User: The target is a bacterial GRAM domain-containing protein: MESNRLKESTATIQNGVARADGKLCVTESHIHFEPYNKEFGLGPYELERKTVSKVEKCWGKGGGILPITSEAIKITLIDGTEYQFILANPEEWISLLGK

The starting antibody Fv, with heavy (HC) and light (LC) chains each numbered sequentially, is: VH: QVQLVQSGAEVKKPGASVKVSCKAFGYNFTNYLIHWVRQAPGQGLEWVGWIAPKKGETNYAQKFQGRVTMTRDTSISTAYMELSRLRSDDTAVYYCARFRLSLNSYYDSWGQGTMVTVSS VL: DIQMTQSPSSVSASVGDRVTIACQASQYIVINLNWYQQRPGKAPQLLIYKASNLKSGVPSRFSGSGSGTDFTLTINSLQPEDFATYYCQQHQLAPYTFGGGTKLEIK

The predicted pose of the binder on its target:
Amino acid sequence: MESNRLKESTATIQNGVARADGKLCVTESHIHFEPYNKEFGLGPYELERKTVSKVEKCWGKGGGILPITSEAIKITLIDGTEYQFILANPEEWISLLGK
Amino acid sequence: QVQLVQSGAEVKKPGASVKVSCKAFGYNFTNYLIHWVRQAPGQGLEWVGWIAPKKGETNYAQKFQGRVTMTRDTSISTAYMELSRLRSDDTAVYYCARFRLSLNSYYDSWGQGTMVTVSS
Amino acid sequence: DIQMTQSPSSVSASVGDRVTIACQASQYIVINLNWYQQRPGKAPQLLIYKASNLKSGVPSRFSGSGSGTDFTLTINSLQPEDFATYYCQQHQLAPYTFGGGTKLEIK
């Protein structure tokens, strides 16, 4: 189990209309999302940081369509796979993950 | 239909290099990783590394670092694996396999394999 | 590196039997483990991804379980076409290591 957590926060993953609240954590090697309720089918996810291509701000959306907050990030992997998280202080996450 | 087609068998002497190709059909080549996996005769599977074709990023198993180079030519949807300073224990079938980092991370298509034999 | 220990290395069983294959990771891998089947002379094929999810088209007699470090592949009601070698592979952290394989022989 990877034990050196660099940053941790509550977060909401969004995928179209689907959402799940959970905890987002980053270590030296991985980004981990642990949903509070696994029955939603949105996680847990383990992403290798070496496979991250880009991290940028995005809109948090209501019903998958309506922008309701700018406090969200989009993580794009080297094969184009994307994950979006609504969370506090997106600039801190982008700074930490953007290298 | 998704298909990966590899180059033919190679026979090499110790100290030489080999370059195996893997041509992709039926999908957008730059949207998937290509992993390379090898299998010595009668032995198990061994991961060699991956290449991300869009920009050419690579990740190699430490065992092969310094001897393996993975490249691609996106204009012909082809990935390559070159292994240098060959020795007899590099004798194996080398497979390429398609991989996506999405929620369903697995090899969903494999090449037919390329036998590389290293003998003096 | 994460080491994958697979057991048994071989098993001989009859059609209709239940066979269980174990895979143990040297480090916590959550559920990031896949099971592959390899028939002689062929490339491997996916059976199970993320420890327990059956690939579309794979017979329901195959199942997977486990999380963390201990994982199991089960074949219920073994069929003649199931003789093959089975491999687990972790994809938690590169290098994406395989178990040593389990050769299933049908009596």
């Amino acid at each position: 189990m990877e034990s050196n957590r660099l940053k941790e926060s509550t977060a909401t993953i969004q995928n179209g209309v689907a959402r799940a609240d959970g905890k987002l954590c980053v270590t030296e090697s991985h980004i981990h999302f642990e949903p509070y309720n696994k029955e939603f089918g949105l996680g847990p996810y383990e992403l290798e940081r070496k496979t991250v291509s880009k991290v940028e701000k995005c809109w948090g959306k209501g019903g998958g369509i309506l922008p309701i907050t700018s406090e969200a990030i989009k993580i794009t992997l080297i094969d184009g796979t994307e994950y979006q998280f609504i969370l506090a202080n997106p600039e801190e996450w982008i700074s930490l993950l953007g290298k | 239909q998704v298909q990966l087609v590899q180059s033919g068998a190679e026979v090499k002497k110790p100290g030489a290099s080999v370059k195996v190709s893997c041509k992709a059909f039926g999908y957008n080549f730059t949207n998937y990783l290509i992993h390379w996996v090898r299998q010595a005769p009668g032995q198990g599977l061994e991961w060699v590394g991956w290449i991300a074709p869009k920009k050419g990023e690579t990740n190699y198993a430490q065992k092969f670092q310094g001897r393996v180079t993975m490249t691609r030519d996106t204009s012909i949807s082809t990935a390559y694996m070159e292994l240098s300073r060959l020795r007899s224990d590099d004798t194996a079938v080398y497979y390429c396999a398609r991989f996506r980092l999405s929620l369903n991370s697995y090899y969903d298509s494999w090449g037919q394999g390329t036998m590389v034999t290293v003998s003096s | 590196d994460i080491q994958m220990t697979q057991s048994p290395s071989s098993v001989s069983a009859s059609v209709g039997d239940r066979v269980t294959i174990a895979c143990q990771a040297s480090q916590y891998i959550v559920i990031n483990l896949n099971w592959y089947q390899q028939r002689p002379g062929k490339a491997p094929q996916l059976l199970i991804y993320k420890a327990s999810n059956l690939k579309s088209g794979v017979p329901s007699r195959f199942s997977g379980s486990g999380s963390g470090t201990d994982f199991t592949l089960t074949i219920n009601s073994l069929q003649p076409e199931d003789f093959a070698t089975y491999y687990c592979q972790q994809h938690q952290l590169a290098p994406y290591t395989f178990g040593g394989g389990t050769k299933l022989e049908i009596k």

Expert: All structures and outcomes here come from computation, not from experiment.

User: HC Ala52, in CDR-H2, rests against target Ile78. Would A52F strengthen the binder's grip?

Expert: No, the predicted grip is far weaker, so the starting sequence remains the working design. The model cannot place this variant reliably. A phenyl ring probably needs more room than the alanine methyl has beside Ile78.

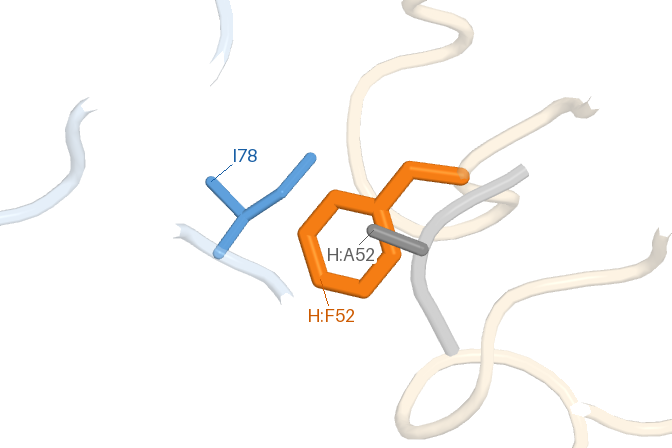
HC A52F near target Ile78, with the old side chain gray, the new one orange and target residues blue. Here and below, any dashes link polar atoms that lie close in one sampled model; a bond that most other predictions lack is treated as absent in the text.

User: HC Leu33, in CDR-H1, contacts target Ile78 and Asp79. If the binder carried L33Y, would binding get stronger?

Expert: No, it is predicted to weaken sharply, and the swap is dropped. No dependable bound structure emerges, but a plausible reading is that the larger, rigid tyrosine fits poorly where leucine sits.

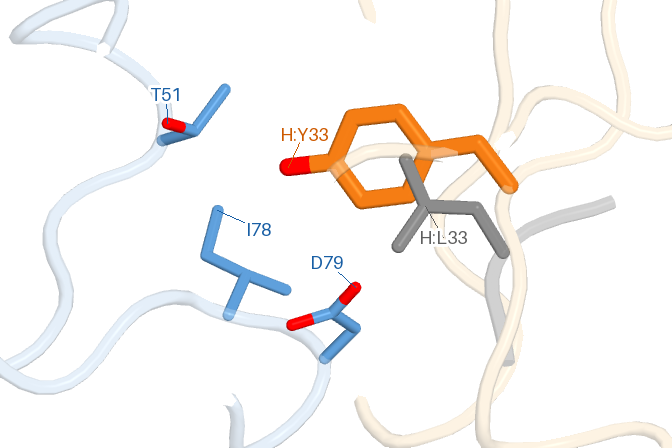
HC L33Y with target Thr51, Ile78 and Asp79.

User: HC Glu57 touches target Ile78. HC Leu101, in CDR-H3, nestles against target Thr51, Leu77, Ile78 and Asp79, with a backbone hydrogen bond to Asp79. Do E57W and L101H together tighten or loosen the modelled complex?

Expert: They loosen it greatly, and neither is kept. The binder's placement becomes uncertain. Polar histidine may suit that largely hydrophobic patch poorly, or tryptophan may crowd Ile78; this round cannot separate the two.

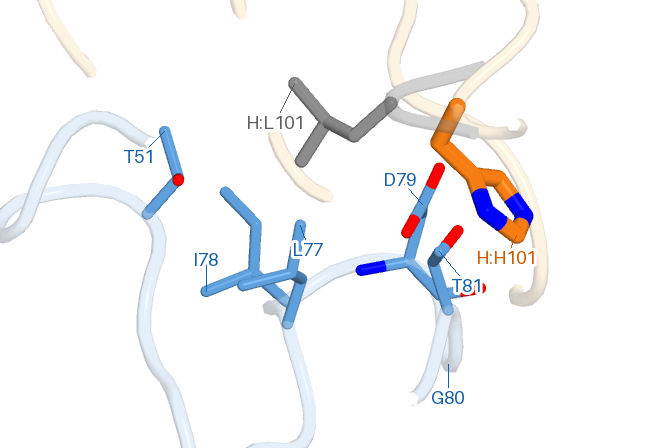
HC L101H, overlaid on the earlier design's pose, with target Thr51, Leu77, Ile78 and Asp79.

User: HC Leu103, also in CDR-H3, leans on target Tyr45. Any binding benefit from L103H?

Expert: Yes, a predicted benefit, and L103H enters the working design. The histidine gives up the Tyr45 contact and forms no lasting replacement, so the contacts do not explain the gain.

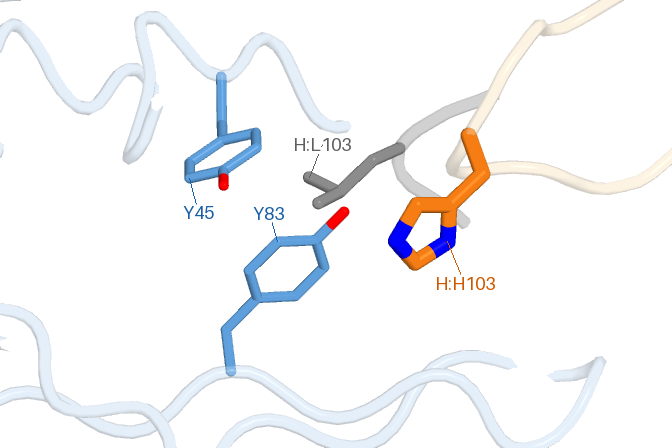
HC L103H with target Tyr45 and Tyr83.

User: HC Tyr32, in CDR-H1, only grazes target Asp79. Does Y32F improve binding, or is it a liability?

Expert: Neither; it is predicted to be about neutral, so tyrosine stays. Phenylalanine makes no persistent contact with the target, and the missing hydroxyl seems to matter little.

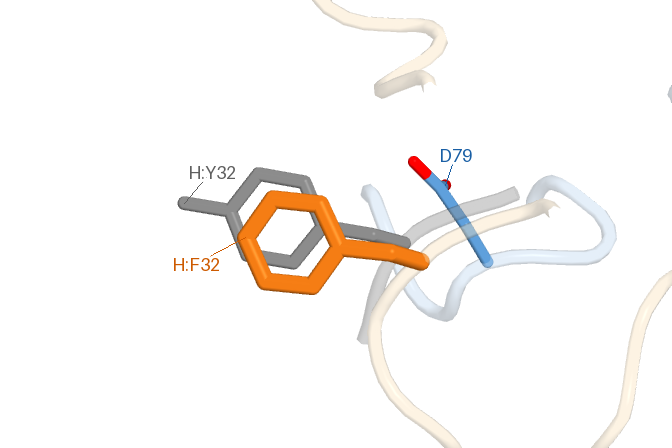
HC Y32F with target Asp79.

User: LC Val30, in CDR-L1, has no stable target contact. LC Gln92, in CDR-L3, lies against target His30, makes a backbone hydrogen bond to it, and hydrogen-bonds to target Glu46. What would you expect from V30Y with Q92N?

Expert: Expect stronger binding, probably; both join the working design. LC Tyr30 lies against target His32 and Glu46, while LC Asn92 keeps only the backbone bond to target His30. HC Leu33 also loses its packing against target Asp79. The aromatic ring may bridge a gap that valine cannot, though neither swap can be credited alone.

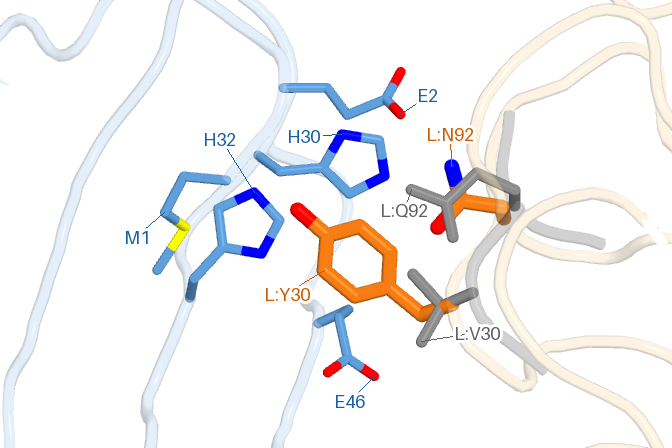
LC V30Y and Q92N with target His30, His32 and Glu46.

User: HC Leu33 still contacts target Ile78, and LC Ala94, in CDR-L3, has a backbone hydrogen bond to target Glu48. Would HC L33Q with LC A94L strengthen the grip?

Expert: No, the computed grip is much weaker, and both are discarded. The structure is too uncertain to read contacts from. Glutamine may be too polar for Ile78, leucine may be too bulky beside Glu48, or both.

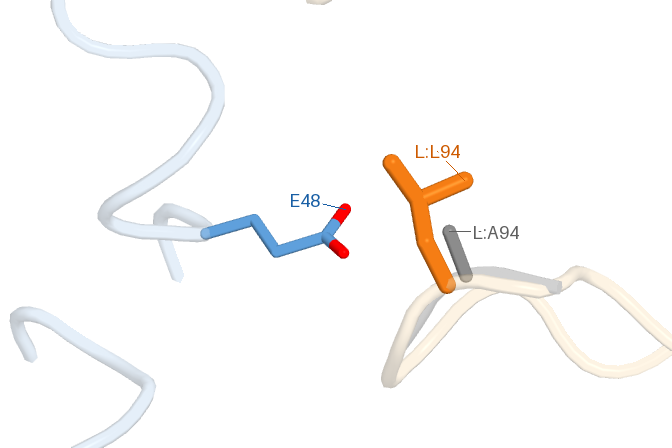
LC A94L, overlaid on the earlier design's pose, with target Glu48.

User: HC Lys54, in CDR-H2, has no consistent partner on the target. If the binder carried K54S, would binding get stronger?

Expert: No, predicted binding stays about the same, and the working design is unchanged. Serine finds no partner either, so shortening this side chain apparently removes nothing the interface uses.

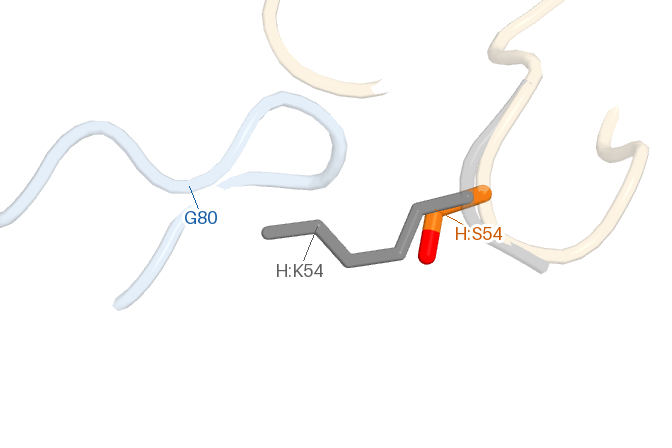
HC K54S with target Gly80.

User: HC Asn31 brushes target Asp79, and LC Asn32 brushes target Glu46. Do HC N31S and LC N32L tighten or loosen the modelled complex?

Expert: They loosen it, so both asparagines stay. HC Ser31 still only skims Asp79, LC Leu32 presses against Glu46, and LC Asn92 gains a hydrogen bond to target His30. Added contact need not help: leucine may shield the Glu46 carboxylate from water without offering a hydrogen bond. The serine could also contribute.

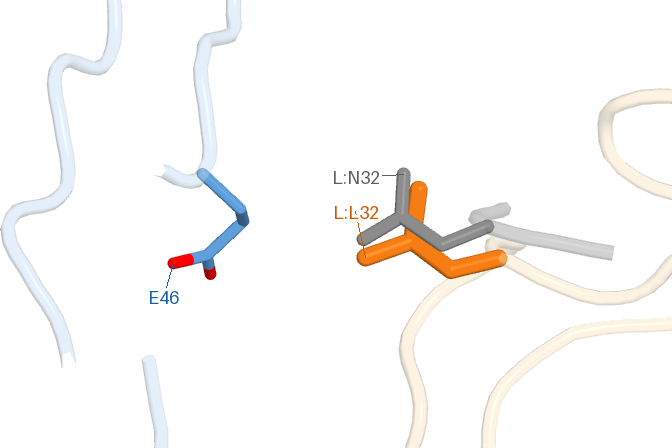
LC N32L with target Glu46.

User: HC Leu101 covers target Thr51, Leu77, Ile78 and Asp79, while LC Tyr30 meets target His32 and Glu46. Any binding benefit from HC L101S with LC Y30V?

Expert: None. The pair is a predicted liability and is set aside. HC Ser101 keeps the backbone bond to Asp79, adds another hydrogen bond to it and touches target Thr81, but loses the leucine's packing. HC Leu33 regains contact with Asp79, and LC Val30 scarcely reaches Glu46. Lost packing at either site or both probably outweighs the new contacts.

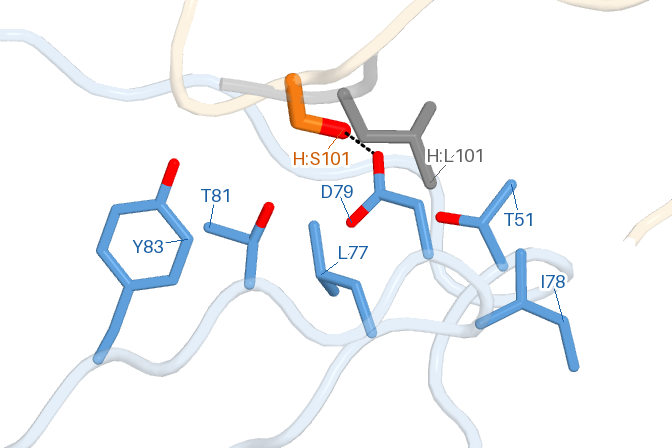
HC L101S with target Thr51, Leu77, Ile78, Asp79 and Thr81.

User: HC Thr30 lightly touches target Asp79, and LC Ala94 has its backbone bond to target Glu48. Does HC T30Y with LC A94P improve binding, or is it a liability?

Expert: It is a large predicted liability, and neither swap is kept. HC Tyr30 has no stable contact, and LC Pro94 sits against Glu48 without the hydrogen bond. HC Trp50 picks up target Thr51, but packing is lost between HC Glu57 and target Ile78 and between LC Leu93 and Glu48. Proline lacks an amide hydrogen and constrains the backbone, making it a plausible cause, though its effect is not isolated.

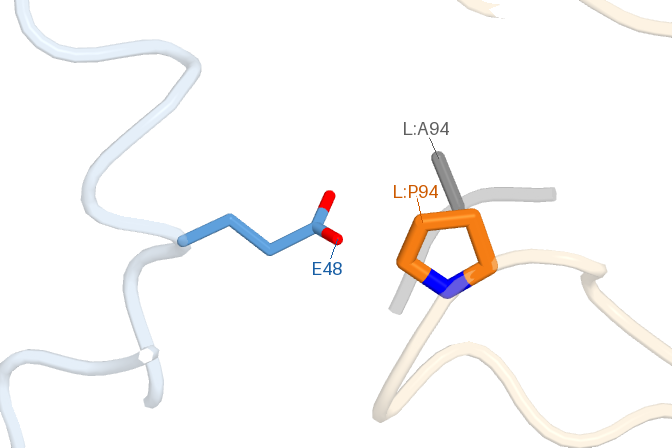
LC A94P with target Glu48.

User: HC Lys54 has no regular partner, and HC Arg100, in CDR-H3, just skims target Asp79 and Thr81. What would you expect from K54R with R100K?

Expert: Expect stronger binding, most likely; the working design takes both. Arg54 and Lys100 each hydrogen-bond to the backbone of Asp79, and Lys100 also lies against that residue and forms a salt bridge with it. Charge is unchanged, so the gain probably reflects reach and geometry. Each swap's share is unknown.

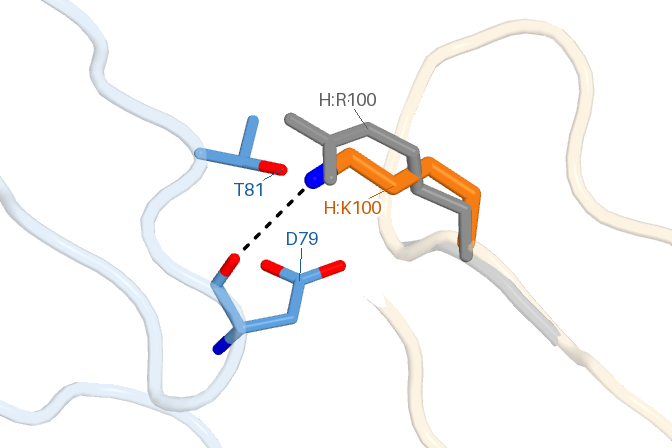
HC R100K with target Asp79 and Thr81.

User: HC Asn31 makes glancing contact with target Asp79, as LC Tyr28 does with target Met1. Would HC N31Y with LC Y28L strengthen the grip?

Expert: No, the predicted grip weakens, and the pair is left out. Both new residues touch the same partners just as faintly, so the contacts offer no explanation.

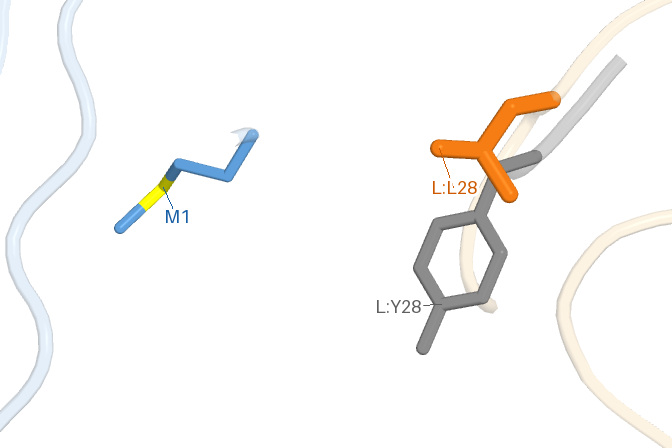
LC Y28L with target Met1.

User: LC Leu93, in CDR-L3, rests on target His30 and Glu48. If the binder carried L93K, would binding get stronger?

Expert: No, it is predicted to weaken instead, so leucine stays. Lysine only grazes target Ser29, His30 and Glu48, forming no salt bridge despite the nearby acid. Nonpolar packing appears more useful here than an opposite charge.

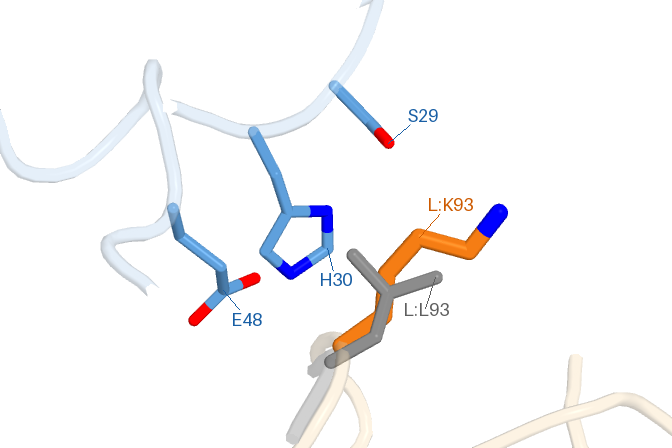
LC L93K with target Ser29, His30 and Glu48.

User: HC Glu57, in CDR-H2, lies against target Ile78. Does E57N tighten or loosen the complex?

Expert: Neither; modelled binding is essentially unchanged, and glutamate is retained. The shorter asparagine hardly reaches Ile78, suggesting that neither this contact nor the negative charge contributes much.

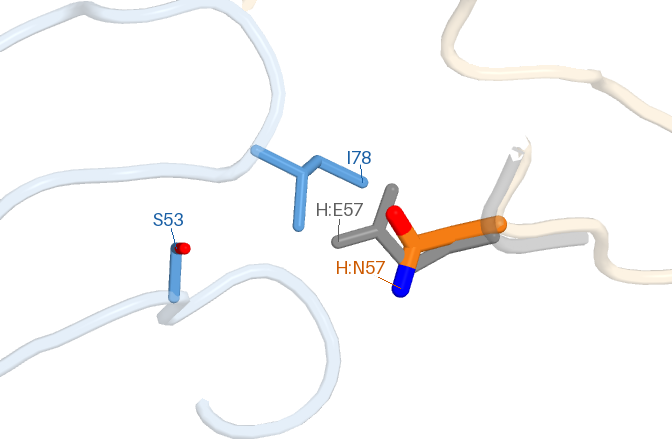
HC E57N with target Ser53 and Ile78.

User: Next door, HC Thr58 has a marginal contact with target Lys50. Any binding benefit from T58S?

Expert: No predicted benefit and no real harm, so threonine stays. Serine makes no sustained target contact, and the original touch was probably too slight to matter.

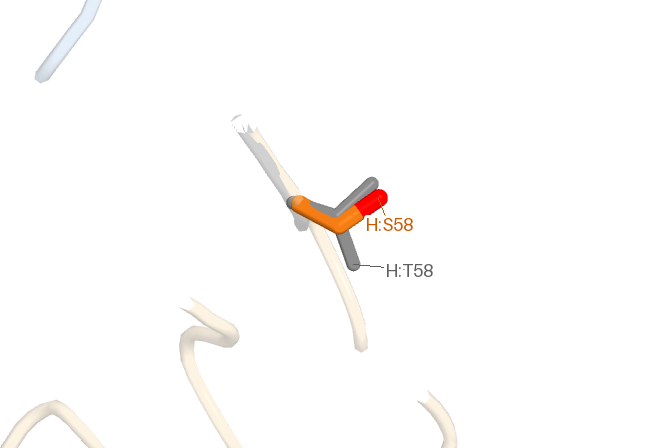
HC T58S, with no target residue close enough to draw.

User: Which variant ranks highest overall?

Expert: The working design carrying HC K54R, R100K and L103H with LC V30Y and Q92N, which is predicted to bind far better than the start and has a confidently modelled interface: VH: QVQLVQSGAEVKKPGASVKVSCKAFGYNFTNYLIHWVRQAPGQGLEWVGWIAPRKGETNYAQKFQGRVTMTRDTSISTAYMELSRLRSDDTAVYYCARFKLSHNSYYDSWGQGTMVTVSS VL: DIQMTQSPSSVSASVGDRVTIACQASQYIYINLNWYQQRPGKAPQLLIYKASNLKSGVPSRFSGSGSGTDFTLTINSLQPEDFATYYCQQHNLAPYTFGGGTKLEIK

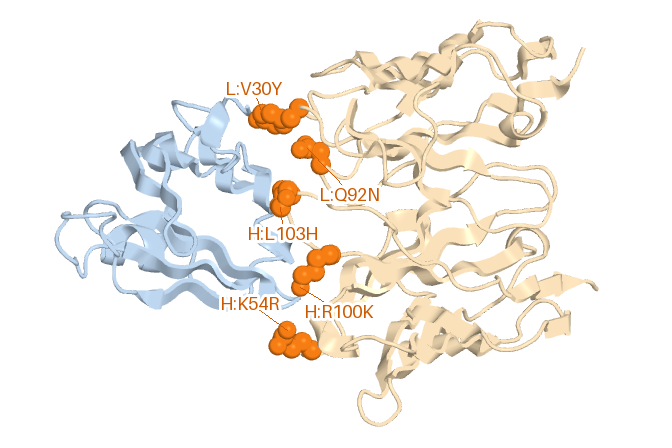
The whole final complex, with the target pale blue, the binder pale orange and side chains that differ from the start as orange spheres.

User: What does this target want from a binder?

Expert: The predictions favor a close hydrophobic fit around target Ile78, supplied by HC Leu33, Trp50, a small Ala52, and Leu101, which also reaches target Thr51 and Leu77. At target Asp79, they favor well-placed, positively charged hydrogen-bond donors, here HC Arg54 together with Lys100.

On the light chain, the favored arrangement has aromatic LC Tyr30 against target His32 and Glu46, polar LC Asn32 bonding to Glu46, and nonpolar LC Leu93 against target His30 and Glu48. Backbone hydrogen bonds join LC Asn92 to target His30 and LC Ala94 to target Glu48, which LC Tyr96 also hydrogen-bonds.

The predictions argue against aromatic bulk at HC 33 and 52 and lysine at LC 93. Less certainly, since these come from paired swaps, they disfavor polar residues at HC 101, leucine at LC 32, and leucine or proline at LC 94. Modest swaps at HC 32, 57 and 58 make little predicted difference.